Side-chain substitutions in a nanobody against the arsenite metallochaperone ArsD

The nanobody covers a patch of bacterial ArsD where two loops, rich in small and polar side chains, lie beside a helical surface that mixes hydrophobic residues with hydrogen-bonding groups.

Target sequence: MKTIEIFDPSLCCSTGVCGPSVDTDLMRIASSLDKLKKQGAIILRHNLNTEPQAYIDHPLVNEQLTKFGVDILPITVVDGEIVLTKKYPTDAQLENWTGLTI

Starting nanobody: EVQLVESGGGLVQPGGSLRLSCTASGMSSDWYAMGWYRQAPGNQRELAATISRDGITAYADSVKGRFTISRDKNTVYLQMNSLKPEDTAVYYCHLVYLAKGVPLTSYWGQGTQVTVSS

Predicted complex (target, then binder):
Amino acid sequence: MKTIEIFDPSLCCSTGVCGPSVDTDLMRIASSLDKLKKQGAIILRHNLNTEPQAYIDHPLVNEQLTKFGVDILPITVVDGEIVLTKKYPTDAQLENWTGLTI
Amino acid sequence: EVQLVESGGGLVQPGGSLRLSCTASGMSSDWYAMGWYRQAPGNQRELAATISRDGITAYADSVKGRFTISRDKNTVYLQMNSLKPEDTAVYYCHLVYLAKGVPLTSYWGQGTQVTVSS
Repeated sequence: MKTIEIFDPSLCCSTGVCGPSVDTDLMRIASSLDKLKKQGAIILRHNLNTEPQAYIDHPLVNEQLTKFGVDILPITVVDGEIVLTKKYPTDAQLENWTGLTI
Repeated sequence: EVQLVESGGGLVQPGGSLRLSCTASGMSSDWYAMGWYRQAPGNQRELAATISRDGITAYADSVKGRFTISRDKNTVYLQMNSLKPEDTAVYYCHLVYLAKGVPLTSYWGQGTQVTVSS
């Protein structure tokens, strides 16, 4: 089972319901990740607003932010490699990486 | 050269208040956020509070409602109320640069000791 890290942009919350409009993709990704965690998936999620040092300390994420700025976020890292930028993973991608069913 | 100078630490009784300040010199327009991290003996350095250039704040759960971060130009303040012994730590000023084409990096102050003890 692979380790998934998601490096979010600056969010007031990970569910997408705290801003001026509802972000349905944030709601979907939060629900999908929770379901996978309950099945034992190793999933870490970082928020640039609260954990900027995690981004600085990750060489690949640091390089992406240096080159492209914050518009490159979110970034998904699977087993230490960047597999997705600018989008959250689909449920199919998450299932493929974890071997689990959402 | 970026330098961060903290002040305002000290010894205080539980329930008391302190106000930390940190002034950045040599700061370019590429800065993204300023804030405070803390490190208690035997623990890893952890975020206490941060404020972005746009005024967006974030707090560790352990300090929400008790700590308030604010900024005036190149100086960031941390108002710490209702202090608890668990707040005892060295508090470090933190500055983040994040801009397209600029190396993502951070700068740290030397730290100021906050001790909450009866």

All structures and outcomes here come from computational prediction, and none has been checked by experiment. Residues are numbered sequentially along each chain, without an antibody numbering scheme.

At the start, the binder's Tyr32, Leu47 and Thr50 face the target's loops, while its CDR3 lies along the helical surface. Each trial modifies the working design, meaning the best so far, and is compared with it.

1. Y32R in CDR1, with G101A and P103I in CDR3, makes predicted binding much weaker. Beforehand, binder Tyr32 hydrogen-bonds to target Ser10 and rests against target Leu48, while binder Gly101 makes a backbone hydrogen bond with target Thr66, which binder Pro103 only grazes. The variant cannot be placed reliably on ArsD, so the damage cannot be traced to any one substitution.

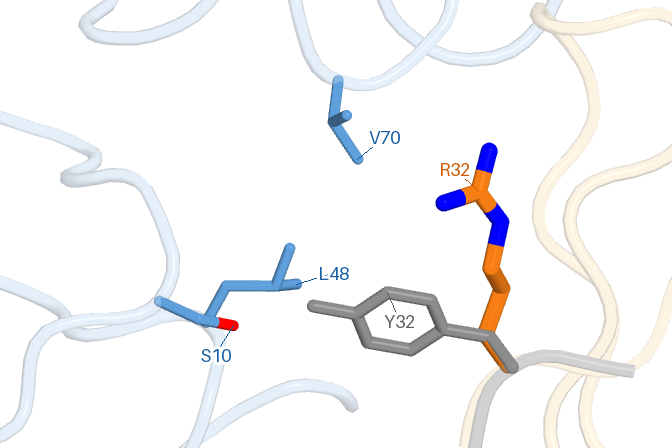
Y32R, overlaid on the earlier design's pose, with the old side chain in gray, the new one in orange and target Ser10, Leu48 and Val70 in blue. These views use one predicted model apiece and draw its polar contacts as dashes; the description keeps to bonds found in a majority of the models.

2. S106D in CDR3 brings a predicted gain and is carried forward. The serine hardly reaches target Gln53 and Ile56, whereas the aspartate sits against that isoleucine. A slightly longer side chain that stays polar plausibly suits a spot where the helix presents an amide beside a hydrocarbon.

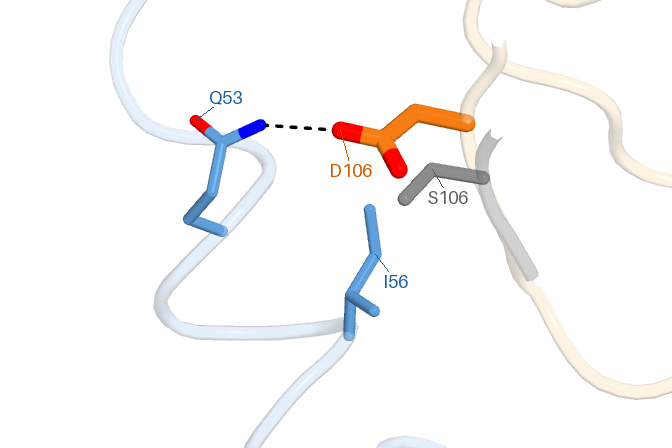
S106D beside target Gln53 and Ile56.

3. I56V in CDR2 leaves predicted binding about the same and is not adopted. The binder's Ile56 lies against target Ser10 and Cys12, and its backbone hydrogen-bonds to target Asn49. Valine preserves all of this and also touches target Leu11, so the extra carbon of isoleucine seems to matter little.

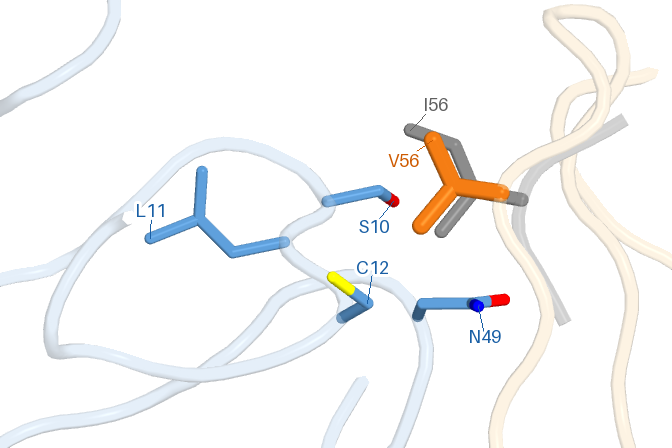
I56V with target Ser10, Leu11, Cys12 and Asn49.

4. D106Y in CDR3 gives a far poorer predicted binder. Aspartate fits against target Ile56, but with tyrosine there is no credible model of the complex. The aromatic ring is probably too bulky for this place on the helix.

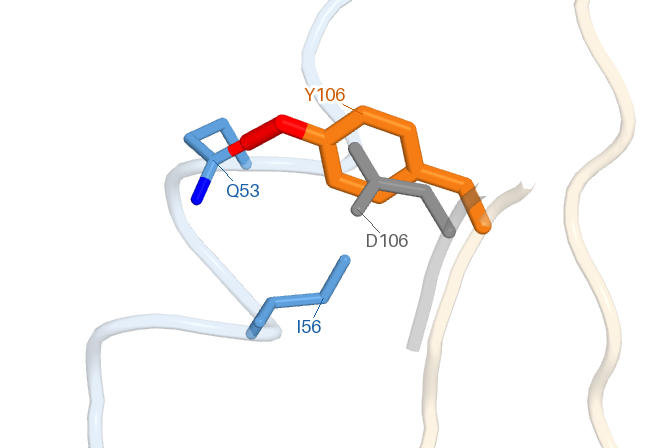
D106Y near target Gln53 and Ile56.

5. L98D, L104M and D106F, all in CDR3, cause a large predicted loss. In the working design, Leu98 contacts target Leu65 and Val70, Leu104 covers target Tyr55 and Ile56, and Asp106 meets the same isoleucine. The variant has no dependable binding position. Putting a charge against hydrophobic residues could be responsible, as could another ring at position 106, but the effects are not separated.

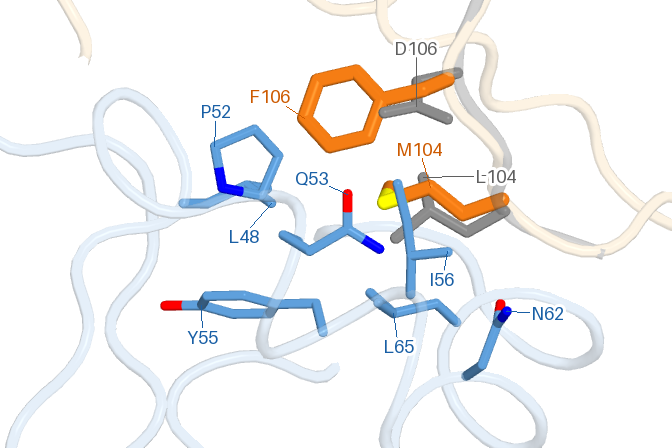
L104M and D106F with target residues including Gln53, Tyr55, Ile56 and Asn62.

6. With L98F in CDR3, predicted binding is weaker. Leucine reaches the side chains of target Leu65 and Val70, while phenylalanine lies against target Gly69 instead. The flat, rigid ring apparently cannot settle where the branched chain does, so hydrophobicity alone is not enough.

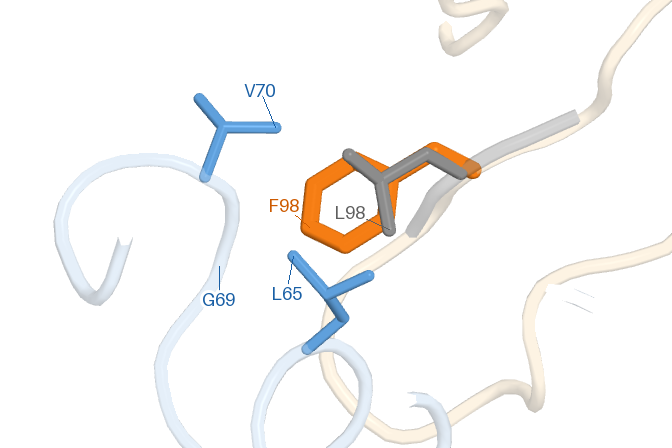
L98F alongside target Leu65, Gly69 and Val70.

7. Y32M in CDR1 makes no real difference to predicted binding, and tyrosine stays. Methionine keeps the contact with target Val70 but gives up those with target Ser10 and Leu48, including the hydrogen bond. Elsewhere, binder Thr50 gains a hydrogen bond to the backbone of target Asn49, and binder Leu98 shifts from target Val70 to Gly69. The new bond may offset the lost one.

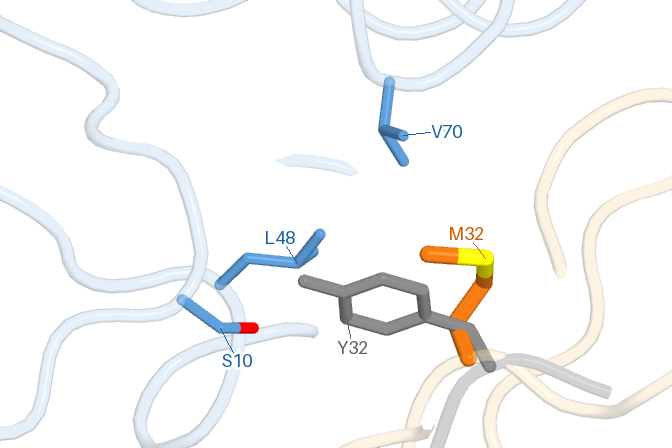
Y32M with target Ser10, Leu48 and Val70.

8. L104R in CDR3 sharply weakens predicted binding. The leucine sits on target Tyr55 and Ile56, with its backbone hydrogen-bonded to target Asn62, and the arginine variant finds no convincing placement. A likely reason is that a long, charged side chain is costly to bury against this largely nonpolar patch.

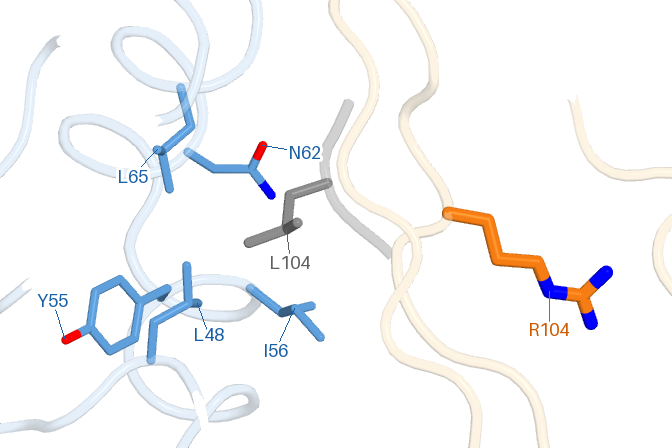
L104R, overlaid on the earlier design's pose, with target Leu48, Tyr55, Ile56, Asn62 and Leu65.

9. S52K in CDR2 produces a large predicted loss. The serine only brushes target Ser10 and Asn49, yet with lysine the complex can no longer be modelled with confidence. Light contact need not mean spare room, and lysine's length or charge may be hard to accommodate beside these loops.

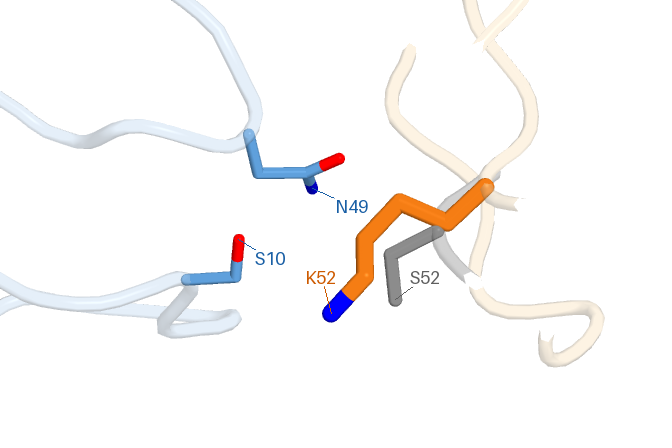
S52K near target Ser10 and Asn49.

10. S52N in CDR2, with A99G and D106N in CDR3, yields a better predicted binder, and all three enter the working design. Binder Asn106 keeps the contact with target Ile56 and adds a hydrogen bond to target Gln53. Binder Asn52 touches the loops as lightly as serine does, and Gly99 drops alanine's faint contact with target Thr66. Some contacts disappear elsewhere: binder Tyr32 no longer presses on target Ser10, binder Thr50 loses a hydrogen bond to target Asn49, and binder Leu98 leaves target Val70. The new bond from Asn106 is an attractive explanation, but no substitution is isolated.

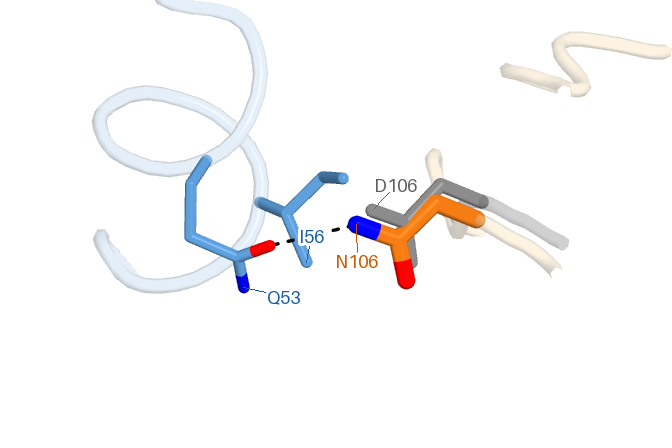
D106N beside target Gln53 and Ile56.

11. A33V in CDR1 weakens predicted binding. Alanine has no lasting contact with ArsD, while valine reaches target Asn49, and binder Trp31 and Leu98 pick up target Val70. However, the neighbouring binder Tyr32 loses its hold on target Ser10, Leu48 and Val70. The added bulk seems to displace contacts worth more than those it creates.

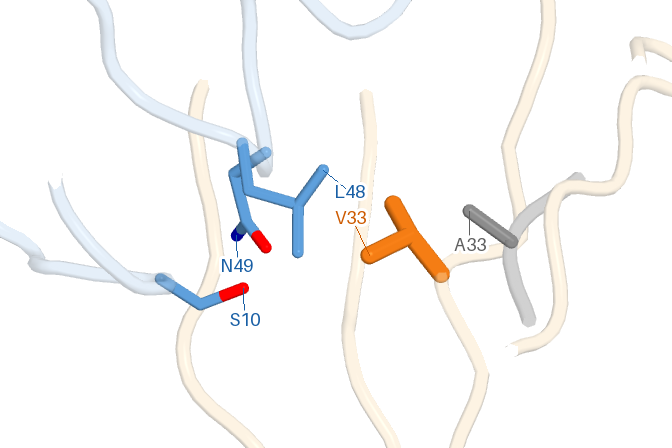
A33V with target Ser10, Leu48 and Asn49.

12. Y97L, K100R and N106D in CDR3 add up to a predicted loss. Binder position 97 has no steady target contact before or after. Unlike the lysine, Arg100 forms a salt bridge with target Asp71 and backbone hydrogen bonds with target Leu65 and Thr66. Against that, binder Asp106 lacks the bond to target Gln53, and binder Tyr32 and Thr50 lose their packing against target Val70 and Asn49, respectively. These losses may outweigh the new bonds, though the arginine's own effect is unknown.

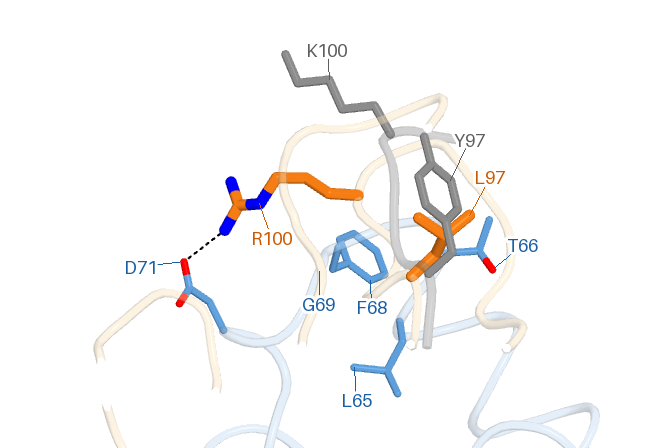
K100R and Y97L with target Leu65, Thr66, Phe68, Gly69 and Asp71.

13. W31I in CDR1 makes predicted binding stronger and joins the working design. Neither tryptophan nor isoleucine touches ArsD consistently, so the contacts do not explain the result.

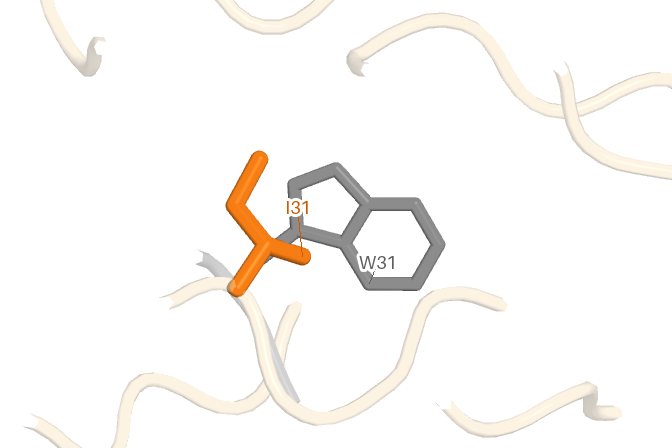
W31I, with no target residue close enough to be drawn.

14. After N106L in CDR3, predicted binding is far weaker. Leucine lies against target Pro52, Gln53 and Ile56, but cannot make asparagine's hydrogen bond to Gln53. Although binder Ile56 gains target Leu11, binder Leu98 comes away from target Leu65 and binder Leu104 from target Tyr55. A larger nonpolar group here may pull the rest of CDR3 out of position.

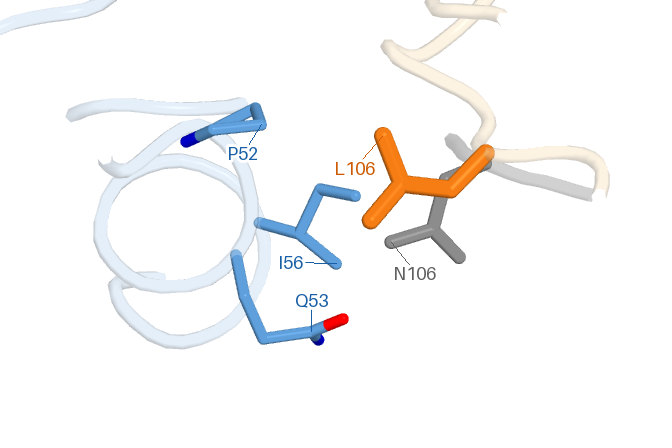
N106L beside target Pro52, Gln53 and Ile56.

15. Y32F in CDR1, with P103L and T105N in CDR3, makes a much poorer predicted binder. Phenylalanine still meets target Leu48 and Val70 but has no hydroxyl for target Ser10. Binder Leu103 contacts target Asn62 more fully than proline does, and position 105 still just skims target Ile56. Backbone hydrogen bonds vanish between binder Ile56 and target Asn49, and between binder Gly101 and target Thr66. Removing the proline may loosen CDR3, but its share of the loss is uncertain.

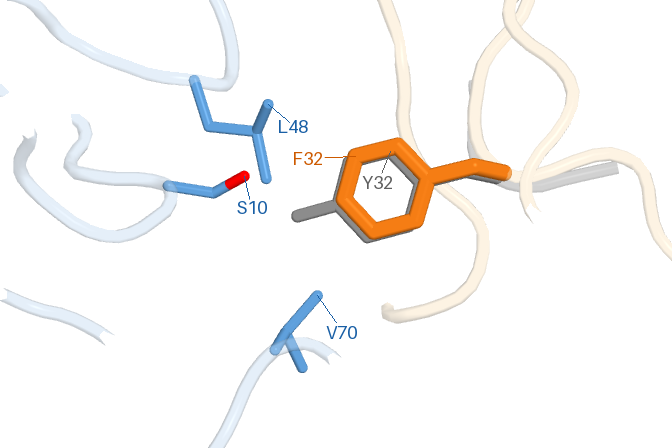
Y32F with target Ser10, Leu48 and Val70.

16. Y32W in CDR1 results in a predicted loss. Tryptophan retains the contacts with target Leu48 and Val70 but not the hydrogen bond to target Ser10. Methionine loses that bond at no clear cost in an earlier working design, so the ring's size, or the lack of a compensating bond, may also matter.

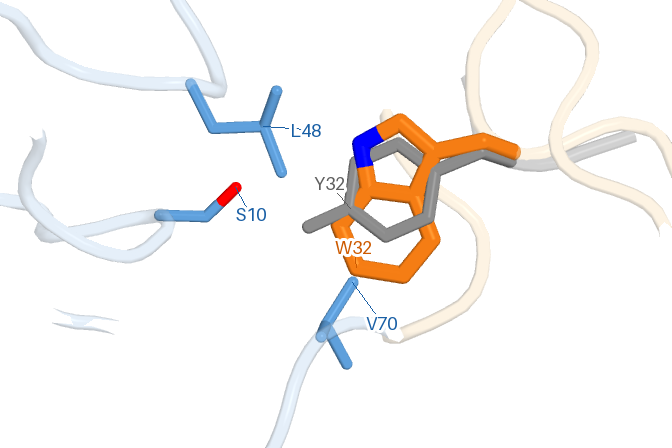
Y32W near target Ser10, Leu48 and Val70.

17. Y32I in CDR1, with V102T and L104T in CDR3, leaves predicted binding much weaker. Binder Ile32 keeps only target Val70, and position 102 remains in marginal contact with target Thr66. Binder Thr104 keeps the backbone bond to target Asn62 and adds hydrogen bonds to target Thr66, but abandons target Tyr55 and Ile56. Binder Gly101 also loses its backbone bond, while binder Asn52 and Leu98 gain contacts with target Ser10 and Gly69, respectively. The new bonds seem a poor trade for hydrophobic packing, though no single substitution can be blamed.

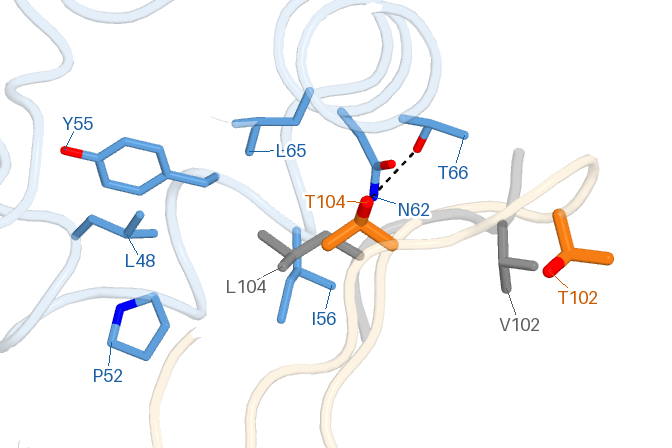
L104T and V102T with target residues including Tyr55, Ile56, Asn62 and Thr66.

18. V96T in CDR3 gives a poorer predicted binder. Both side chains rest on target Pro52 and are nearly the same shape. The likely cost is chemical, since a hydroxyl replaces a methyl beside the nonpolar proline ring.

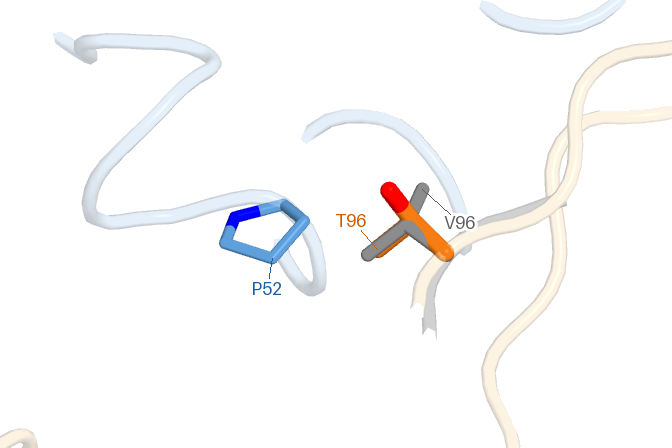
V96T beside target Pro52.

The best design overall is the one from trial 13, which differs from the start by W31I, S52N, A99G and S106N. Its predicted binding is far stronger than the starting nanobody's, and its interface is modelled with moderate confidence.

Final nanobody: EVQLVESGGGLVQPGGSLRLSCTASGMSSDIYAMGWYRQAPGNQRELAATINRDGITAYADSVKGRFTISRDKNTVYLQMNSLKPEDTAVYYCHLVYLGKGVPLTNYWGQGTQVTVSS

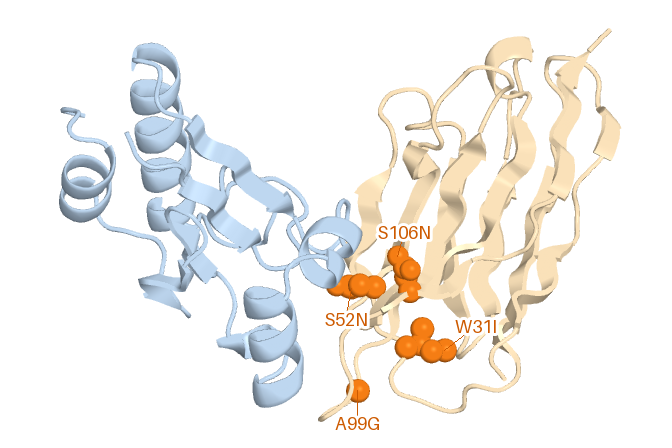
The whole final complex, with ArsD in pale blue, the nanobody in pale orange and the side chains that differ from the start as orange spheres.

On the helical surface of ArsD, the predictions favor aliphatic side chains in CDR3: binder Val96 on target Pro52, Leu98 on target Leu65, and Leu104 on target Tyr55 and Ile56. Backbone hydrogen bonds from binder Gly101 and Leu104 to target Thr66 and Asn62 accompany that packing. Binder position 106 does best with a compact polar residue. Aspartate improves on serine, and asparagine adds a bond to target Gln53, although its advantage appears only alongside other substitutions.

On the target's loops, the predictions favor tyrosine at binder position 32, with methionine tolerated, and isoleucine or valine at 56. Binder position 52 suits a small neutral polar residue, and in the final model its asparagine hydrogen-bonds to target Ser10. Just off the interface, isoleucine is preferred to tryptophan at binder position 31, for unclear reasons.

In the binder, the predictions argue against long, positively charged side chains at 52 and 104, leucine or an aromatic ring at 106, extra bulk at 32, 33 and 98, and a hydroxyl at 96. They also suggest judging any new contact by what it displaces elsewhere in the interface.